Nanobody variants against the methyltransferase UbiE

The target is the ubiquinone/menaquinone biosynthesis C-methyltransferase UbiE from Bacteroidales.

Target sequence: MNTENKLIVDFDFQLVINFFAGISSQGPGGEKETLRALSFLDNTSSKIKIADLGCGTGKQTEIIASNIDCEITAVDIAPKMIEGLNKRIKKKNLTNKVKGLVASMCELPFKKNEFDVIWAEGSIYHIGFEKGLKEWKQYLKPNGYMAITECCWLSNQRPKDSSFITENVSEIDMISTKLKIIEDCGYKPIAHFILPEYTWIENYYSIAKPRLQPFLQENNYSLAAKDFVERMEQEIEYYQTNKEYFGYVFFIFKNI

Starting nanobody, numbered sequentially along the chain: QVQLQESGGGLVQAGGSLRLSCTTSGRIDTGSIISWFRQAPGEEREFVGAITDSGKSADYADSVKGRFTISRDNAKNTFYLQMNSLKTEDTAVYYCAALVPIWENRFRGEVYWGQGTQVTVSS

Modelled complex:
């Protein structure tokens, strides 16, 4: 049987999509943090247009739509993520405010200056931090805002084994470096803040971890499913051991 | 980009052993499964085995199970195929392969192949 791609490629990526589409959170984050980021925007007193890029199943999308007068275009490349978003939005009676869109954040079907805000919680790394800031700028109105989370070193100190994080988060750098990139791309920094530990543990890992064994069983203990579970377990252990050195940082900045 | 290079091939008698190496241009950041394939002249490429990123789990084709072992040395960015109890039917060009995510989308990727190393098992 010619199975060159079945054990390496297609199963790994579909398994990852299936796993995350089946849970309520796809990464570190929290309602308080999303609301805090919103509080730095001075343009929310009237109805605004928001693009939520890499929205996953839309936990932050729901929070935003529930708290301000807005229209959100929520984008993810995975159809199953948008399917989960649509279920969440319907359940919360937000269908008049949120539209899901299956698209690549690298080839967005948006008009110039279409949005008042571009939102990306834990997703800009899919295109690249600097590349995303440069390419998405065209879709953001003058004086519009970006709100983005990005993984950063929290000081000059490094864990003993930093290779794990640098291999998995290739763009990890200091907060000051990210701020410099923001400025060099033609934005004005407004605020930044570090996401607290509970956004990783309570809001992400505690949701994902109980799902790992059912996931193996549902996938007949395939090597691809074992690989994913092994990597998730390593990530959880690494964070718990090394959480003082790195974390997600919310950056809020204005288009100028 | 990621480059894969196999080495360690050669001529060996049936019943013998050989160890192949696959070296990458760096650690594959996305934790992709590393696989070995082989291809005899005029035949389709055949799966040999694969190992998870952590190295904790591996699968093998039935034709090599119990005789071949895949392992990895993360410090050297190197993967190994230990081949024992070799048979003339194992004669082939052996390739290592890795999934590397596309820069824009970590839910998709491309399979990268090495150039291959010849293994010849004589009777």
């Amino acid at each position: 049987m010619n199975t060159e791609n079945k054990l390496i490629v297609d199963f790994d990526f579909q398994l990852v999509i299936n796993f995350f589409a089946g849970i309520s959170s796809q990464g570190p984050g929290g309602e308080k943090e999303t609301l805090r980021a919103l509080s730095f925007l001075d343009n929310t007193s009237s109805k605004i247009k928001i693009a939520d890029l890499g929205c996953g199943t839309g936990k932050q999308t729901e929070i935003i739509a529930s708290n301000i007068d807005c229209e959100i275009t929520a984008v993810d490349i995975a159809p199953k993520m948008i399917e989960g978003l649509n279920k969440r939005i319907k359940k919360k009676n937000l269908t008049n405010k949120v539209k899901g869109l299956v698209a690549s954040m690298c080839e967005l079907p948006f008009k110039k200056n279409e949005f008042d805000v571009i939102w990306a919680e834990g997703s800009i790394y899919h295109i690249g931090f600097e590349k995303g800031l440069k390419e998405w700028k065209q879709y953001l109105k003058p004086n519009g805002y970006m709100a983005i989370t990005e993984c950063c070193w929290l000081s000059n100190q490094r864990p003993k084994d930093s290779s794990f994080i640098t291999e998995n988060v290739s763009e990890i750098d200091m907060i000051s470096t990210k701020l410099k990139i923001i400025e060099d791309c033609g934005y004005k920094p407004i605020a930044h803040f570090i996401l607290p530990e509970y956004t990783w543990i309570e809001n992400y890992y505690s949701i994902a971890k109980p799902r790992l064994q059912p996931f193996l069983q549902e996938n007949n203990y395939s090597l691809a499913a074992k690989d994913f579970v092994e990597r998730m377990e390593q990530e959880i252990e690494y964070y718990q051991t090394n959480k003082e050195y790195f974390g997600y940082v919310f950056f809020i900045f204005k288009n100028i | 980009q990621v480059q894969l290079q196999e080495s360690g091939g050669g001529l060996v008698q049936a019943g013998g052993s050989l160890r192949l190496s696959c070296t990458t241009s760096g650690r594959i950041d996305t934790g992709s499964i590393i696989s070995w394939f082989r291809q005899a002249p005029g035949e389709e490429r055949e799966f040999v085995g694969a190992i998870t990123d952590s190295g904790k789990s591996a699968d093998y084709a039935d034709s090599v199970k119990g005789r071949f072992t895949i392992s990895r040395d993360n410090a050297k960015n190197t993967f190994y195929l230990q081949m024992n109890s070799l048979k003339t039917e194992d004669t082939a060009v052996y390739y290592c392969a890795a999934l590397v995510p596309i820069w824009e989308n970590r839910f998709r990727g491309e399979v990268y192949w090495g150039q291959g190393t010849q293994v010849t098992v004589s009777s």

All structures and binding effects here are computed, not measured, and may be mistaken.

The first candidate gives the binder lysine in place of Ser54 in CDR2 and tyrosine in place of Arg108 in CDR3. Ser54 hydrogen-bonds to target Glu230, while Arg108 only grazes target Phe13. Versus the starting design, the pair is predicted to bind far worse. No reliable binding arrangement emerges to show which replacement is responsible, and the start remains the working design.

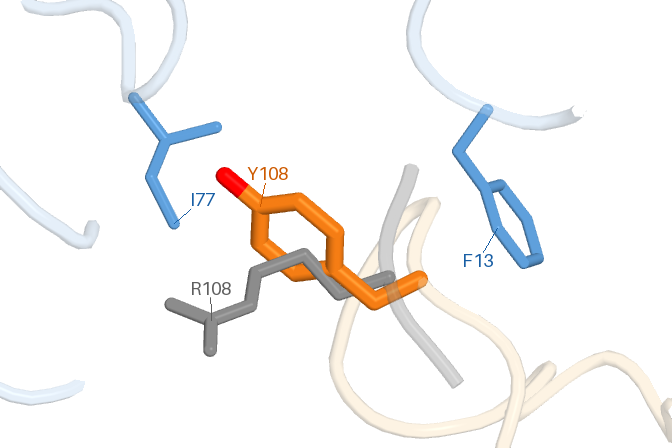
Tyrosine in place of Arg108 near target Phe13 and Ile77, with the old side chain gray, the new one orange and target residues blue. Only one of the repeated predictions is pictured each time, with dashes for its possible hydrogen bonds; the description keeps to bonds found in a majority of the models.

Next come glycine in place of Asp53 in CDR2 and isoleucine in place of Pro101 in CDR3. The Asp53 backbone hydrogen-bonds to target Asp227, and Pro101 brushes target Phe13. The predicted affinity conferred by the pair far exceeds that of the working design, and both are carried forward. The binder shifts, Gly53 keeps the backbone bond, and Ile101 packs against target Phe13 and Arg231, bonding to the latter through its backbone. Added nonpolar contact and one less negative charge beside an acidic helix may both help.

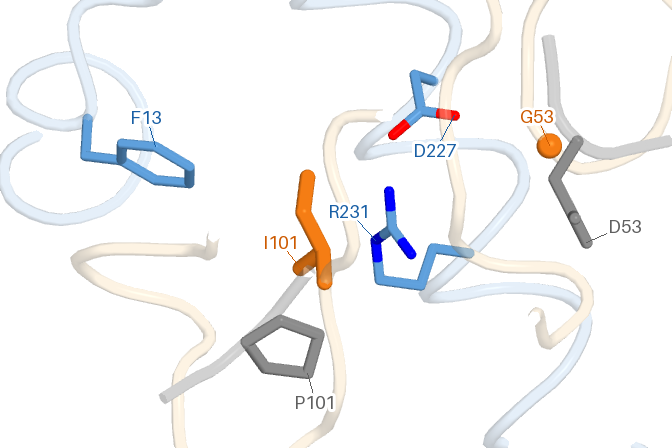
Isoleucine in place of Pro101 and glycine in place of Asp53, with target Phe13, Asp227 and Arg231.

Another candidate has leucine in place of Phe107, a CDR3 residue resting on target Val16, Ile17 and Phe20. With it, the nanobody is expected to be a poorer binder than the working design. Leucine reaches only Ile17, which suggests that this hydrophobic helix face needs the breadth of a ring.

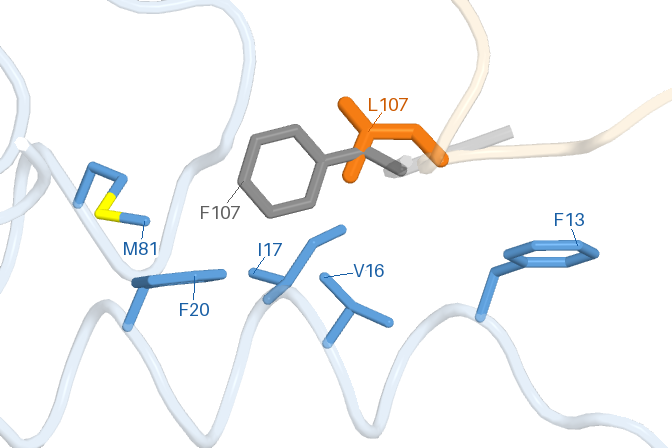
Leucine in place of Phe107, with target Phe13, Val16, Ile17, Phe20 and Met81.

Glycine in place of Phe107 removes the side chain from that same patch altogether. The computed binding call is a large loss. Glycine merely skims target Phe13, the binder moves, and its Arg27, Ile33 and Leu99 lose packing contacts. The ring probably helps hold the whole nanobody in position.

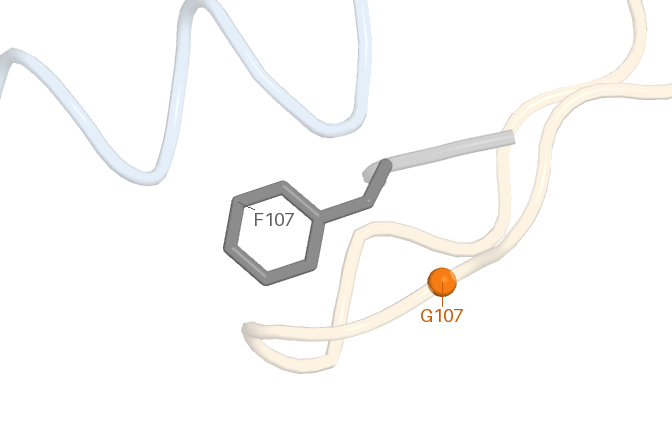
Glycine in place of Phe107, with the old binder laid onto the new pose.

Lysine in place of Gly53 is paired with valine in place of Ile101. Gly53 bonds to target Asp227, while Ile101 touches target Phe13 and Arg231. When these are introduced into the working design, predicted binding declines. Lys53 keeps the backbone bond and reaches Arg231, but Val101, though still packed, loses its bond to that arginine. Binder Ser54 and Lys56 also stop packing against target Glu230, so either loop could account for the drop.

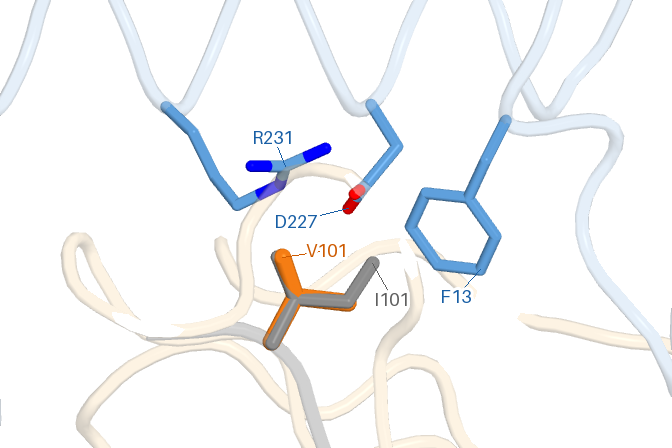
Valine in place of Ile101, with target Phe13, Asp227 and Arg231.

Tryptophan in place of Gly109 adds bulk at a CDR3 position that scarcely meets target Phe13. This replacement weakens modelled affinity for the target. The indole does lie against Phe13, but binder Leu99 loses its own contact there, and binder Ile101 no longer packs against target Arg231. The large ring seems to gain its contact at the expense of existing ones.

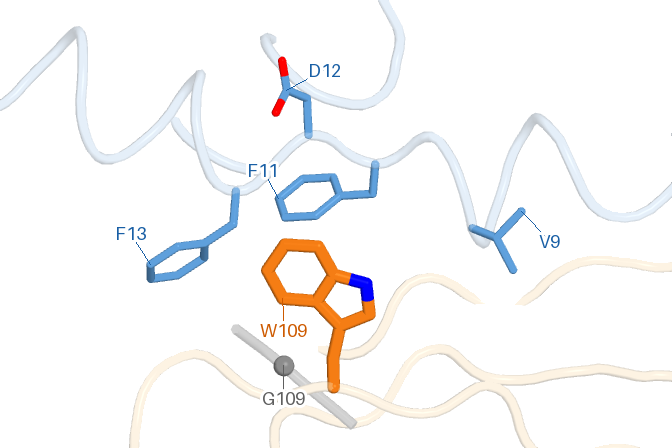
Tryptophan in place of Gly109, with target Val9, Phe11, Asp12 and Phe13.

The next candidate has arginine in place of Thr52 in CDR2 and tyrosine in place of Arg106 in CDR3. Thr52 sits against target Leu223, Asp227 and Glu230, hydrogen-bonding to the glutamate. Arg106 touches target Phe20, hydrogen-bonds to target Tyr204 and forms a salt bridge with target Glu235. Versus the working design, the pair is predicted to bind far worse. The binder cannot be placed with confidence, so crowding at 52 and the lost charge at 106 are only possible causes.

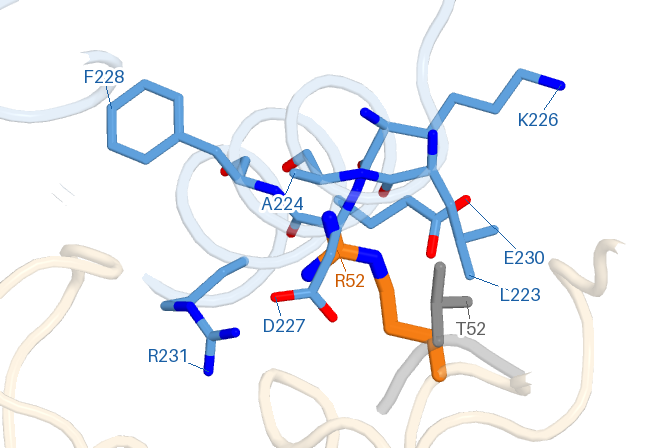
Arginine in place of Thr52, with target Leu223, Lys226, Asp227, Glu230 and Arg231.

Phenylalanine in place of Arg106 alters only the residue facing target Phe20, Tyr204 and Glu235. The predicted affinity it confers trails that of the working design. In a shifted complex, the ring settles instead on target Ile77, Met105, Cys106 and His126, while binder Ile102 and Trp103 lose some packing. The new contacts apparently do not repay the lost salt bridge and the disturbance to CDR3.

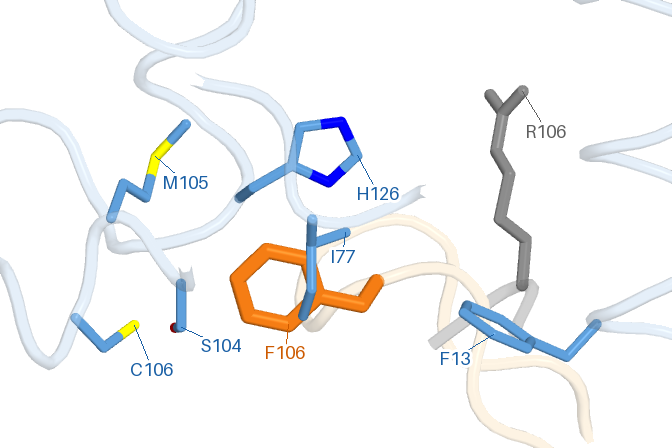
Phenylalanine in place of Arg106, with target Ile77, Met105, Cys106 and His126.

Isoleucine in place of Ser57 changes a CDR2 residue that touches target Lys226 and hydrogen-bonds to target Glu230. The result is predicted to be a poorer binder than the working design. Isoleucine still meets Lys226 but has no hydroxyl for Glu230. Binder Thr52, Gly53 and Ser54 lose contacts too, suggesting that the small polar serine helps seat the loop.

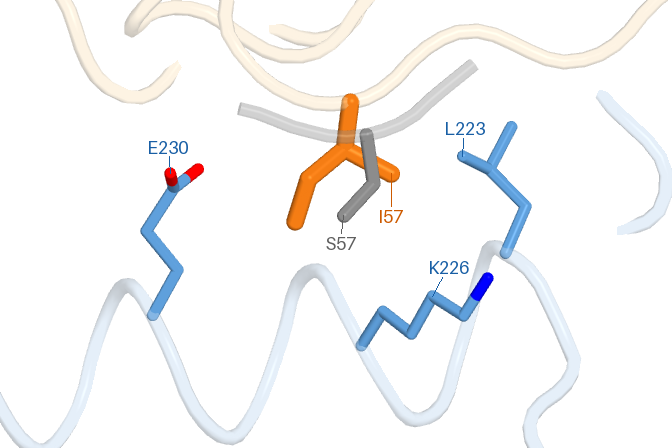
Isoleucine in place of Ser57, with target Leu223, Lys226 and Glu230.

Aspartate in place of Gly31 in CDR1 comes with aspartate in place of Ala50 in CDR2. The Gly31 backbone bonds to target Arg231, and Ala50 lies against target Ile8. The modelled binding call for the pair is a large loss. No dependable complex is obtained. A charge against nonpolar Ile8, or another acid near target Asp227, could be costly, but the effects cannot be separated.

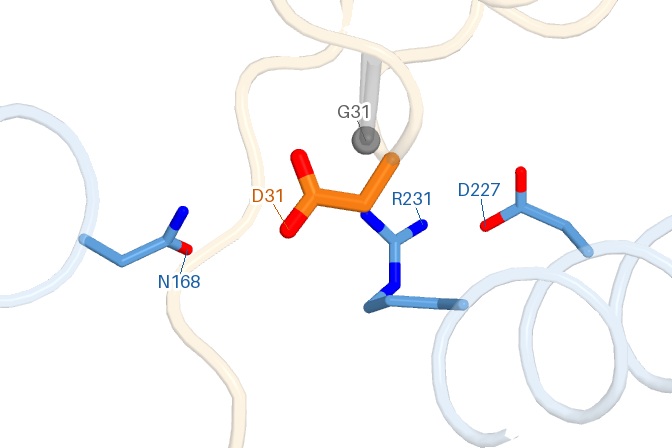
Aspartate in place of Gly31, with target Asn168, Asp227 and Arg231.

Threonine in place of Ile102 changes a CDR3 residue that leans on target Asn168. When it is introduced into the working design, predicted binding improves, and the replacement is kept. Threonine holds the same contact, while binder Arg106 gains packing with target Val16 and gives up its bond to target Tyr204. A smaller, polar side chain may suit the asparagine better, though the contacts do not clearly explain the gain.

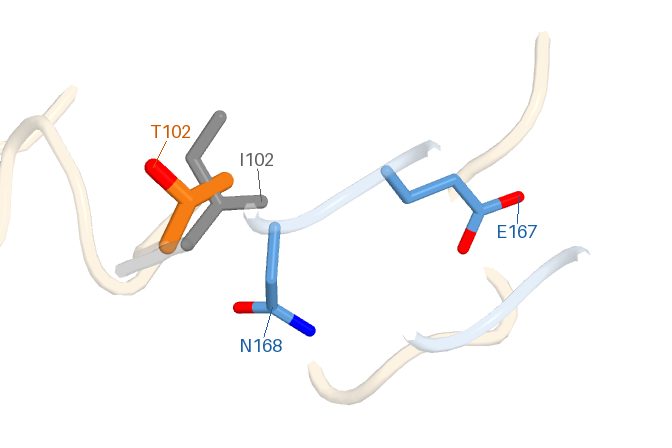
Threonine in place of Ile102, with target Glu167 and Asn168.

Leucine in place of Ile33 in CDR1 is combined with valine in place of Thr52. Both original residues touch target Asp227, and Thr52 also meets target Leu223 and bonds to target Glu230. The pair leaves computed affinity about as it is and is not adopted. Valine preserves the packing without the hydrogen bond, and Leu33 additionally reaches target Phe11 and Leu223. Those gains may offset the contacts lost in CDR2.

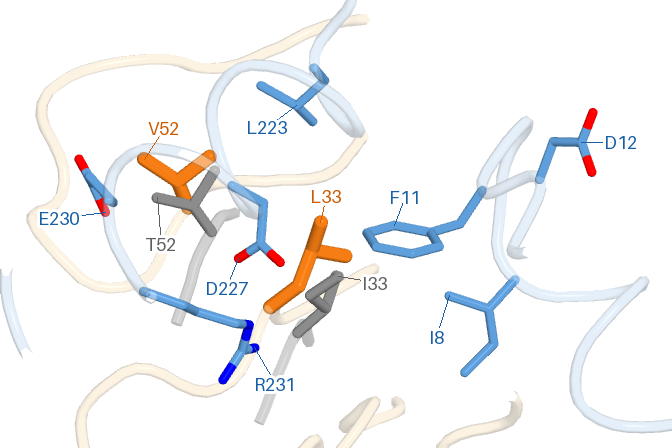
Valine in place of Thr52 and leucine in place of Ile33, with target Phe11, Leu223, Asp227 and Glu230.

Arginine in place of Thr52 now appears alone, at the site bounded by target Leu223, Asp227 and Glu230. Versus the working design, it is predicted to bind far worse. Arginine makes only glancing contact with Leu223, and binder Gly53 and Ser57 lose their hydrogen bonds. Although its charge complements the nearby acids, it is probably too long to fit against this helix.

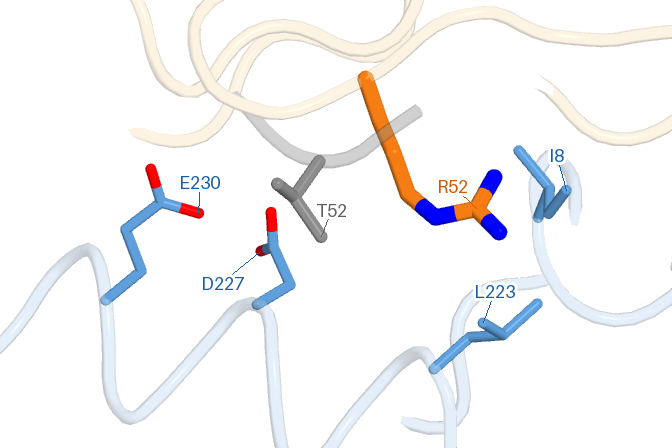
Arginine in place of Thr52, with target Ile8, Leu223, Asp227 and Glu230.

Another candidate carries arginine in place of Thr30 in CDR1 and methionine in place of Thr102. Thr30 hardly reaches target Glu167, and Thr102 rests on target Asn168. The predicted affinity conferred by the pair trails that of the working design. Yet Arg30 forms salt bridges with target Asp161 and Glu167, and Met102 touches both Glu167 and Asn168. These richer contacts do not explain the decline, and neither replacement can be singled out.

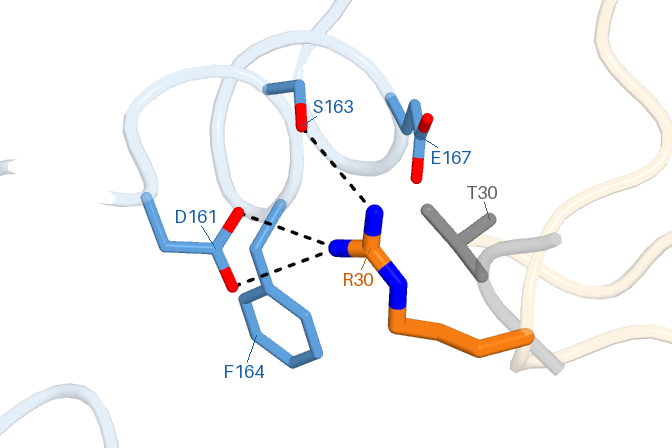
Arginine in place of Thr30, with target Asp161, Ser163, Phe164 and Glu167.

Tyrosine in place of Asn105 enlarges a CDR3 residue in faint contact with target Phe13. This candidate is expected to be a poorer binder than the working design. Tyrosine engages Phe13 no better, and neighboring binder Glu104 stops packing against target Ser170. The ring may unsettle the loop while adding nothing to the interface.

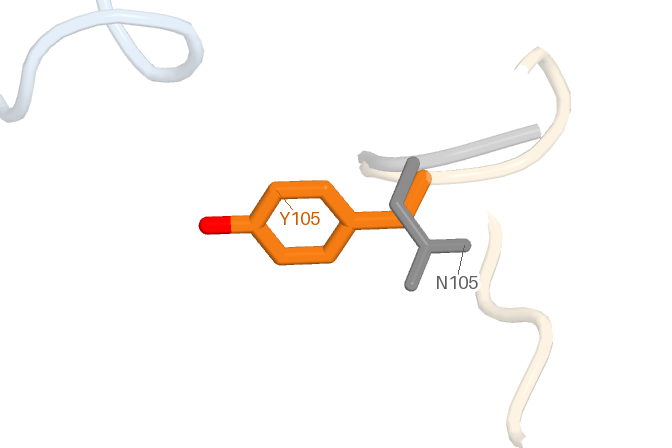
Tyrosine in place of Asn105 in the binder.

Tyrosine in place of Glu104 changes a CDR3 residue that lies against target Tyr125, Asn168, Val169 and Ser170 and hydrogen-bonds to that serine. The predicted binding call is essentially no change, and Glu104 stays. Tyrosine keeps only Tyr125 and Val169, but binder Trp103 and Arg106 gain hydrogen bonds to target Asn168 and Tyr204, respectively, which may compensate.

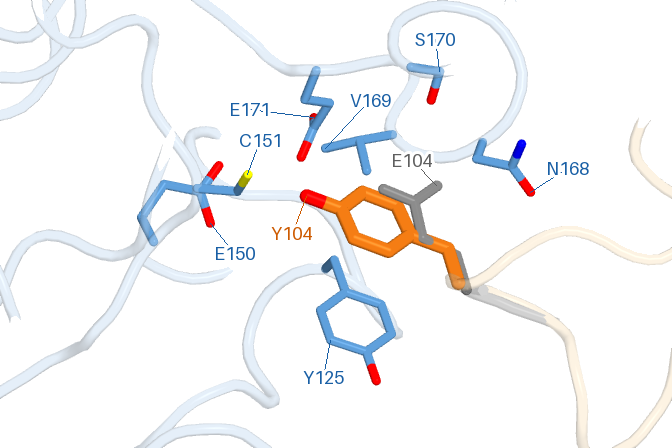
Tyrosine in place of Glu104, with target Tyr125, Asn168, Val169 and Ser170.

Lysine in place of Trp103 is paired with isoleucine in place of Phe107, both in CDR3. Trp103 nestles among target Phe164, Ile165, Asn168, Val169, Glu235 and Phe246, with hydrogen bonds to Asn168 and Glu235. Phe107 covers target Val16, Ile17 and Phe20. When both are introduced into the working design, predicted binding declines sharply. The binder shifts, and neither new side chain makes more than slight contact. Losing both aromatic anchors is the likely cause, though their shares are unknown.

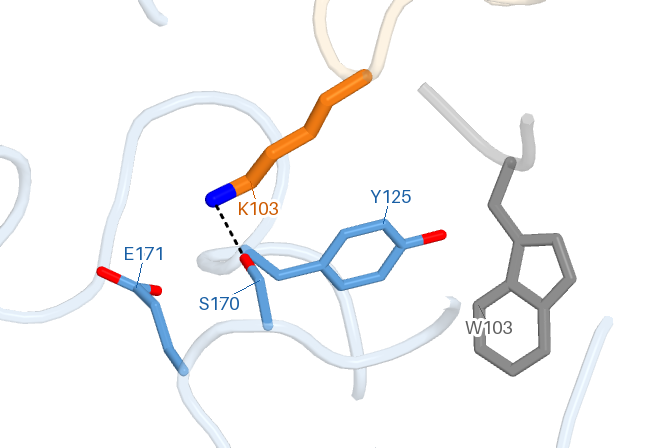
Lysine in place of Trp103, with target Tyr125, Ser170 and Glu171.

The best design overall has glycine in place of Asp53, isoleucine in place of Pro101 and threonine in place of Ile102. It is predicted to bind far better than the start, with a confidently modelled interface.

Final sequence: QVQLQESGGGLVQAGGSLRLSCTTSGRIDTGSIISWFRQAPGEEREFVGAITGSGKSADYADSVKGRFTISRDNAKNTFYLQMNSLKTEDTAVYYCAALVITWENRFRGEVYWGQGTQVTVSS

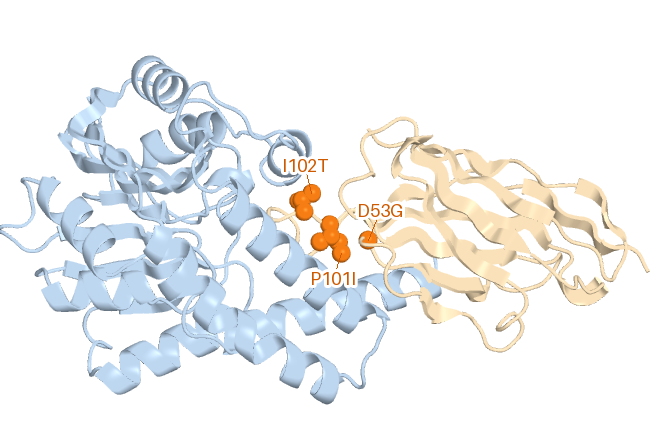
The whole final complex, with the target pale blue, the binder pale orange and side chains that differ from the start as orange spheres.

Against this target, the predictions favor a CDR3 with aromatic anchors: Phe107 on target Val16, Ile17 and Phe20, and Trp103 among target Phe164, Ile165, Val169 and Phe246, although the tryptophan is never varied alone. They also favor binder Arg106 opposite target Glu235 and a small polar threonine at 102 beside target Asn168. Binder position 104 accepts glutamate or tyrosine.

Along the target helix from Leu223 to Arg231, the predictions prefer a compact CDR2, with serine at 57 and threonine at 52, or valine there alongside Leu33. Binder Gly53 and Ile101 are favored as a pair. They argue against giving the binder arginine at 52, bulky rings at 105 or 109, a smaller side chain at 107, or aspartates at both 31 and 50.